The target is a Knr4/Smi1-like domain-containing protein from Burkholderia.

Target sequence: MSVSDTSIAGATVPAVRESWQRIENQISADPARLPGGLNGPAPEHAIAALHAALGATLPDDLLESLRLHDGQADPDAVFADSDALLGAHEILAQWSIWNKLVSGGDFDDMTSDPAAGIRDDWYNLKWIPFTHDGSGNHLCVDLDPAEGGTVGQVIRVWHDDEQRERVASSFAKWLARVAAEHDDPAGA

Starting minibinder sequence: MTLREELREFFESQYDRFPPKRRRRIARLIREYLETGDEEAFEMLLALFPDGKRLRAIERRYR

The two are predicted to dock like this:
Amino acid sequence: MSVSDTSIAGATVPAVRESWQRIENQISADPARLPGGLNGPAPEHAIAALHAALGATLPDDLLESLRLHDGQADPDAVFADSDALLGAHEILAQWSIWNKLVSGGDFDDMTSDPAAGIRDDWYNLKWIPFTHDGSGNHLCVDLDPAEGGTVGQVIRVWHDDEQRERVASSFAKWLARVAAEHDDPAGA
Amino acid sequence: MTLREELREFFESQYDRFPPKRRRRIARLIREYLETGDEEAFEMLLALFPDGKRLRAIERRYR
């Protein structure tokens, strides 16, 4: 029985702090894993500004993560999947860009071709970007899934492709996968 | 070659890919970025362009 989990009936996702501890150890052992390293906790005022702009709160696991690490220091470094991890200010900045484009009607005539469980919007303002590859592509937490999806699911959003892919059922699950992949370097 | 010239060449290479409304918005955003250095205008260009890697590469050369 896990002391960090009150659920007795089901399997659990590793805690966000537990996954971060693993990633922190990887970076400490090999600073080239993330040049420039991770930021410390996001300021509470940055989180509050983000929530105010979104008109909603982030899923608890992503919020917990921001309170441990406000993204990474070098925006050009790769955290995972060719992407940088965004801090609270950067999440708001990227979301605001999409908000202006969507609200300005730039995608009114466009639909995506998503995996099951994702709405067929080109961009949905309830998709909250938390990574950026430097070229307009994101992983997002999805706060407005289609039938068969899960609120808080992680999806891949392409700026120039209609595909939308489900990557993980939650941020915590995605982060645990990132932690596990780097514990097992190329040979294992 | 100047930043303005390179962005204009990039935009013209993509011209036929854009509907007219988007062409006008891109032209306005390029003008805003070149005149004020507005990073938000550049990020909006990234979201609208099919070849964001090439656009980011141009920006980095003149950063």

Every structure and every effect on binding described here was predicted by computation, not measured.

## Candidate 1: M44->L and Y62->F

The first candidate combined M44->L in helix 3 of the binder with Y62->F in helix 4, and predicted binding was stronger than for the starting design. M44 had rested against the target's I97, K100 and L101; leucine kept the two hydrophobic partners, which its less flexible side chain may suit. Position 62 had no steady contact in either form. Elsewhere, binder D51 and G52 gained backbone hydrogen bonds to target D160 and H159, respectively. Neither mutation was tested alone, and both passed into the template, the best design so far and the base for further mutations.

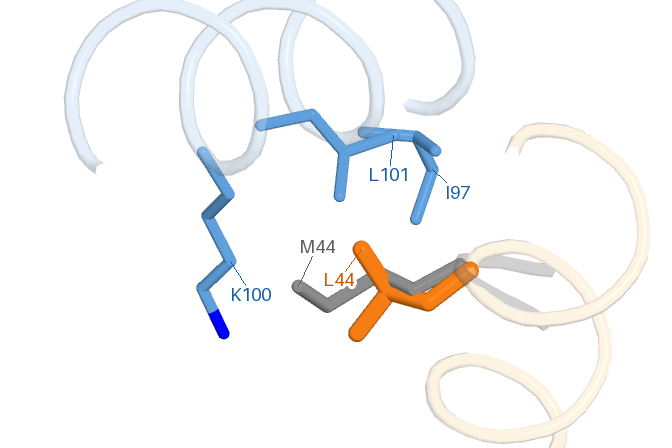
M44->L beside target I97, K100 and L101, with the old side chain in gray, the new one in orange and target residues in blue. Dashes in these pictures mark polar contacts in a single prediction; a bond that most other predictions lack is treated as absent in the text.

## Candidate 2: R22->Y and R25->W

With R22->Y and R25->W in helix 2, predicted affinity was far lower. In the template, both arginines held the target's D106, R22 by a hydrogen bond to its backbone and R25 by packing and a salt bridge. The candidate could not be placed reliably on the target. Bulky, uncharged rings were probably poor substitutes for positive side chains beside an aspartate.

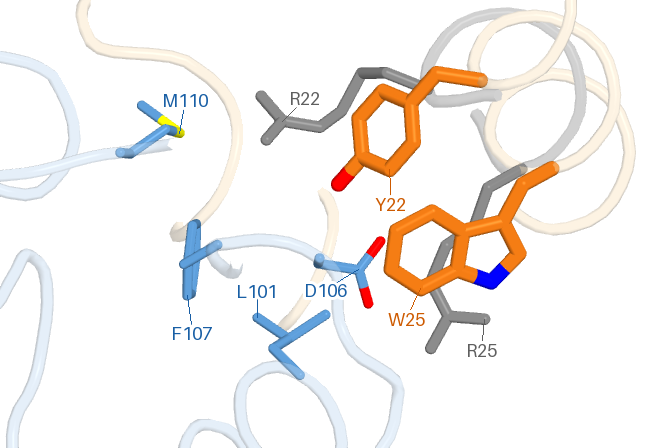
R22->Y and R25->W, overlaid on the template's pose near target L101, D106, F107 and M110.

## Candidate 3: E40->Y

The single mutation E40->Y in helix 3 weakened predicted binding. E40 had lain against target I97 and K100 and formed a salt bridge with the lysine. Tyrosine kept only I97. Binder L44 picked up packing with K100, but this apparently could not replace the charge pair, and the template kept its glutamate.

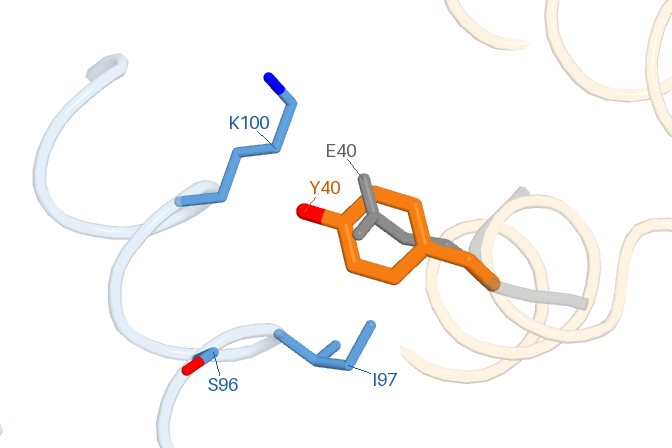
E40->Y with target S96, I97 and K100.

## Candidate 4: L46->Y and L48->E

Predicted binding was much weaker after L46->Y and L48->E, both in helix 3. L46 had touched target S135 and made a backbone hydrogen bond to H159, while L48 sat among target L101, D106 and F107. No dependable arrangement of the new complex emerged. Glutamate would bring a negative charge to two hydrophobic residues and an aspartate, a likely penalty, although crowding by the tyrosine could also have contributed.

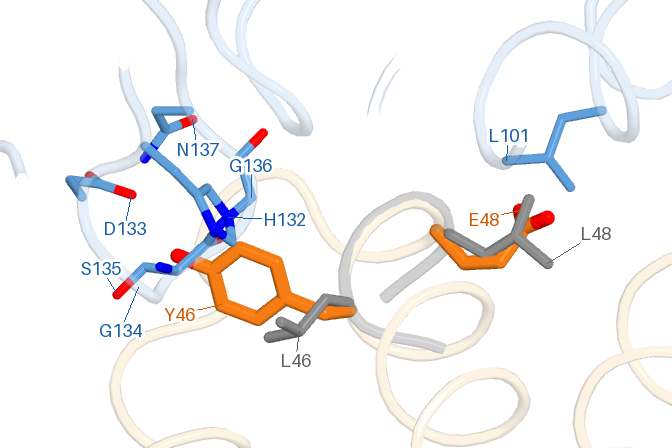
L46->Y and L48->E, overlaid on the template's pose with target L101 and the stretch from H132 to N137.

## Candidate 5: G52->Q and R63->S

Pairing G52->Q in helix 4 with R63->S at the binder's C-terminus lowered predicted affinity sharply. G52 had made a backbone hydrogen bond to target H159, and R63 a salt bridge with target D76. The candidate's position on the target was uncertain. Serine cannot form that bridge, and glutamine may not fit where glycine did, but the two effects could not be separated.

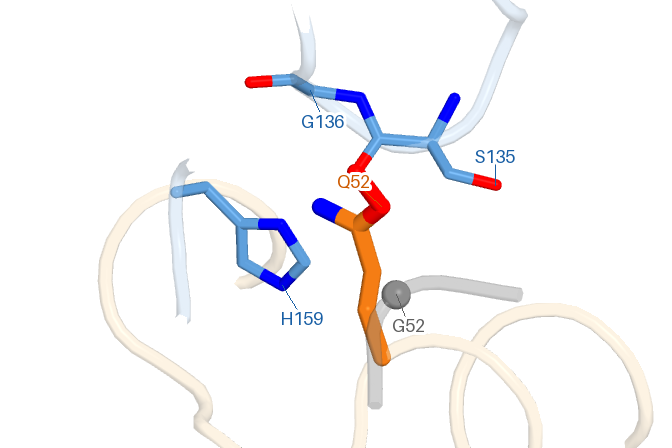
G52->Q near target S135, G136 and H159.

## Candidate 6: E43->D

E43->D shortened a helix 3 side chain by one carbon, and predicted binding was weaker. Like the glutamate, the aspartate hydrogen-bonded to target Q94 and leaned on I97, so the contacts did not explain the loss. Its shorter reach or its lower tendency to form helices may have mattered.

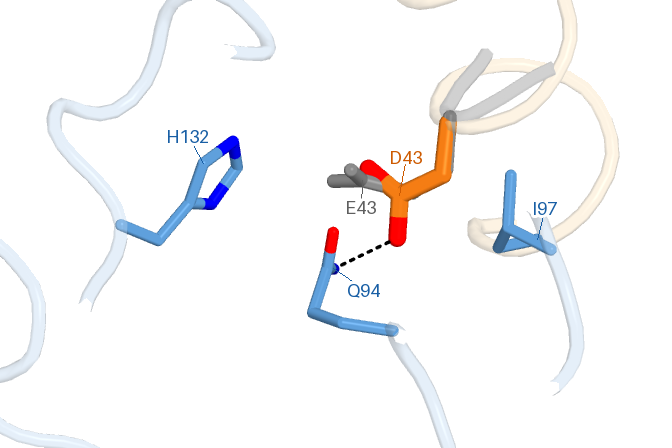
E43->D beside target Q94, I97 and H132.

## Candidate 7: K53->A

Lower predicted affinity followed K53->A in helix 4. Both lysine and alanine only grazed target S135, but binder L46 lost its backbone hydrogen bond to target H159. The lysine may therefore have helped indirectly, by keeping the end of helix 3 in position. It stayed in the template.

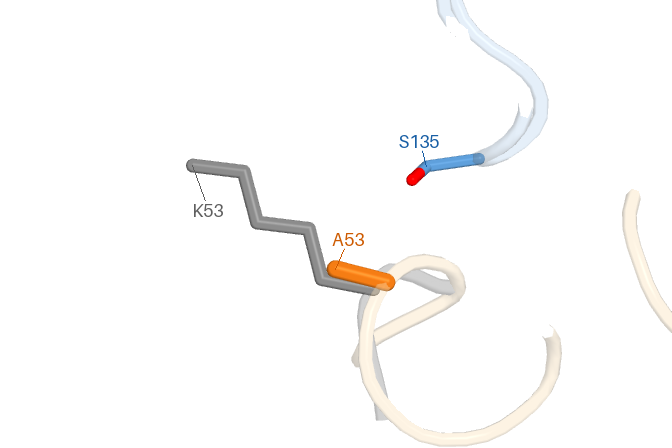
K53->A next to target S135.

## Candidate 8: F10->L and D16->I

Two helix 1 mutations, F10->L and D16->I, together raised predicted affinity. Neither position had a lasting contact with the target before or after, and the backbone hydrogen bonds from binder D51 and G52 to target D160 and H159 disappeared. The contacts thus offered no reason for the gain; a change in the binder's own packing is one possibility. Both mutations joined the template.

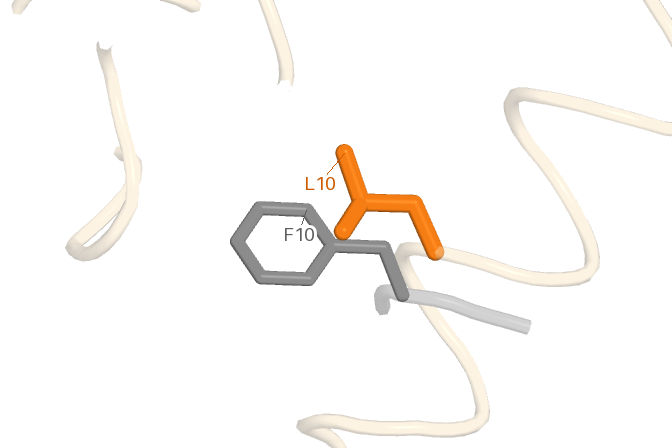
F10->L, with no target residue near enough to be drawn.

## Candidate 9: R22->A and E43->K

When R22->A in helix 2 was combined with E43->K in helix 3, predicted binding became far weaker. R22 had hydrogen-bonded to the backbone of target D106, and E43 had engaged target Q94 and I97. The new complex could not be modelled with confidence. Alanine cannot supply the arginine's hydrogen bond, and lysine reversed the charge at position 43. Either could have been responsible, since both positions had also been changed in earlier candidates that fared poorly.

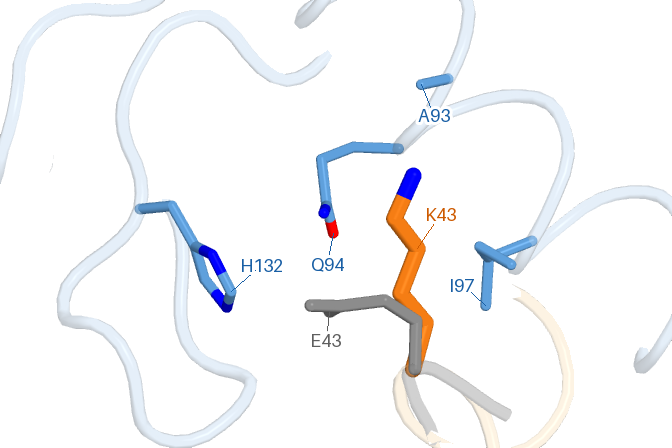
E43->K, overlaid on the template's pose near target A93, Q94, I97 and H132.

## Candidate 10: K21->H and R56->I

This candidate carried K21->H in helix 2 and R56->I in helix 4, and its predicted affinity was much lower. K21 had merely brushed target G105, whereas R56 lay against target G134 and hydrogen-bonded to its backbone. No reliable binding geometry remained. Isoleucine has no side-chain donor for that bond, which makes R56->I the likelier cause, though it was not tested alone.

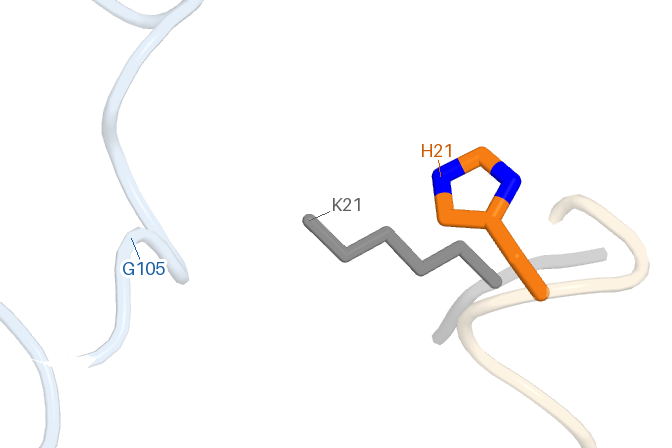
K21->H, overlaid on the template's pose beside target G105.

## Candidate 11: F49->G

F49->G, in the loop between helices 3 and 4, strengthened predicted binding. The phenylalanine's only steady contact had been a backbone hydrogen bond to target H159. Glycine kept it, and binder G52 regained its own bond to the same histidine. Glycine allows backbone angles that are difficult for other residues, so the loop may have settled more easily against the target. This candidate became the template.

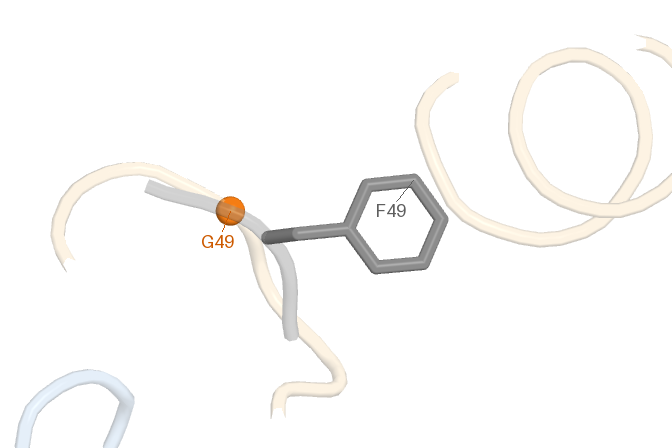
F49->G, with no target residue within drawing distance.

## Candidate 12: P50->I

At the next loop position, P50->I gave higher predicted affinity. Proline had made glancing contact with target H159 and D160, and isoleucine did so with H159 alone. Binder G49 and G52 lost their backbone hydrogen bonds to H159, and binder L48 no longer met target F107. These losses did not account for the improvement, which might instead reflect release from proline's rigid ring. The mutation was carried forward.

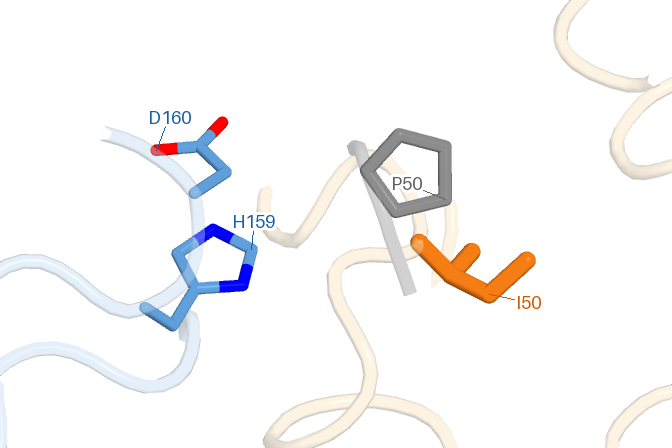
P50->I near target H159 and D160.

## Candidate 13: R17->W

Predicted binding was weaker with R17->W in helix 1. Neither residue held a steady contact with the target, yet the interface changed. Binder I16 came to rest on target W122 and D160, while in helix 4 R56 lost its hold on target G134 and R60 its salt bridge with target D76. The binder may have tilted toward helix 1, trading useful polar contacts for less valuable packing.

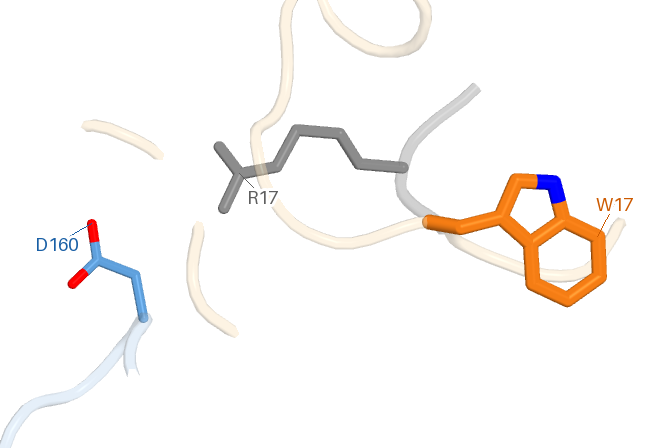
R17->W with target D160.

## Candidate 14: F11->I and E59->T

F11->I in helix 1 and E59->T in helix 4 together lowered predicted affinity. Neither position engaged the target consistently, before or after. Binder Y15 gained contact with target D160, and binder I16 with target M110 and W122, but R56 and R60 again let go of the target's G134 and D76. As in candidate 13, extra helix 1 packing did not seem to compensate.

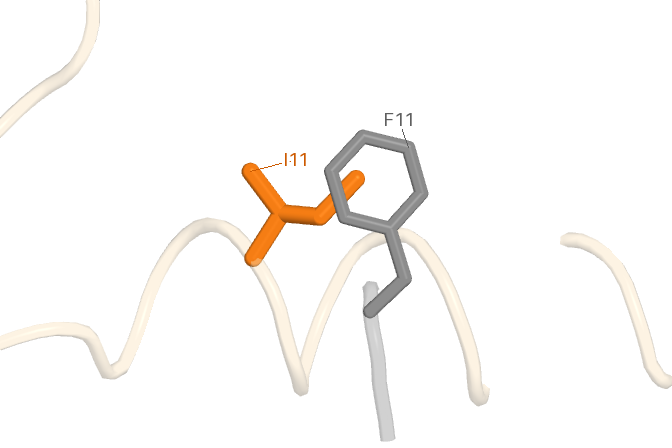
F11->I, with no target residue close enough to appear.

## Candidate 15: R25->K and D51->K

The mutations R25->K in helix 2 and D51->K in the loop left predicted binding far weaker. Locally, both looked reasonable: K25 kept the salt bridge with target D106 and added packing against it, and K51 bridged to target D160, where D51 had only skimmed target H159. Binder I16 also reached target W122. However, the links from binder R56 and R60 to target G134 and D76 were lost once more. That probably contributed, though it did not explain why the drop exceeded those of the previous two candidates.

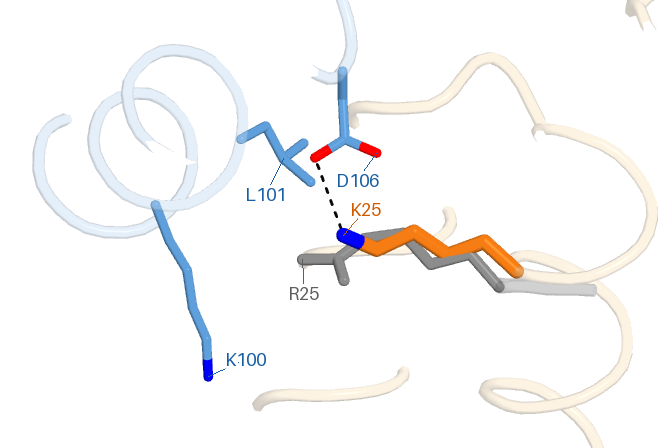
R25->K beside target K100, L101 and D106.

## The final design

The best design was candidate 12, which carried M44->L, Y62->F, F10->L, D16->I, F49->G and P50->I. Its predicted binding was far stronger than that of the starting design, and its interface was modelled with confidence.

Final sequence: MTLREELRELFESQYIRFPPKRRRRIARLIREYLETGDEEAFELLLALGIDGKRLRAIERRFR

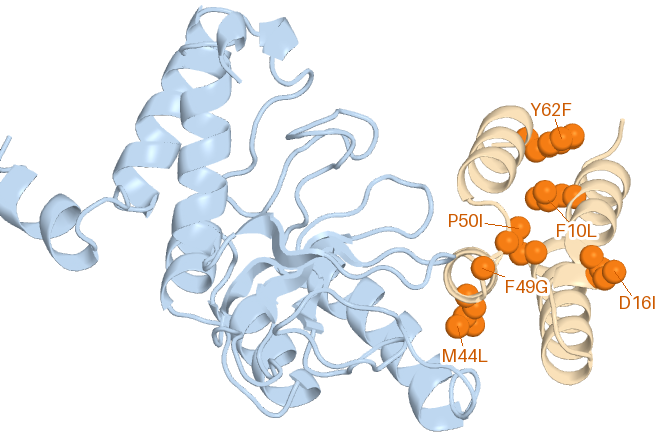
The whole final complex, with the target in pale blue, the binder in pale orange and the side chains that differ from the start as orange spheres.

## What this target wants from a binder

The predictions favored a hydrophobic center on binder helix 3, with L44, A47 and L48 covering the target's helical I97, W98 and L101. Binder L46 lay against target S135 and G136 and made a backbone hydrogen bond to H159. Glutamates were preferred alongside this patch, E40 for target K100 and E43 for target Q94. Tyrosine at 40, and even aspartate at 43, lowered predicted affinity.

Around this center, the predictions favored binder arginines reaching to the target's loops: R22 and R25 to D106, R56 to the backbone of G134, and R60 and R63 to D76. Every candidate that replaced one of them had far weaker predicted binding, although each carried two mutations and R60 was never mutated. In the binder's loop, glycine was preferred to phenylalanine at 49 and isoleucine to proline at 50, possibly for reasons of backbone shape.

The predictions argued against gaining helix 1 contacts at the expense of those made by R56 and R60. On the less certain evidence of paired mutations, they also disfavored a negative charge at binder position 48, a positive charge at 43, and aromatic rings in place of the arginines facing target D106.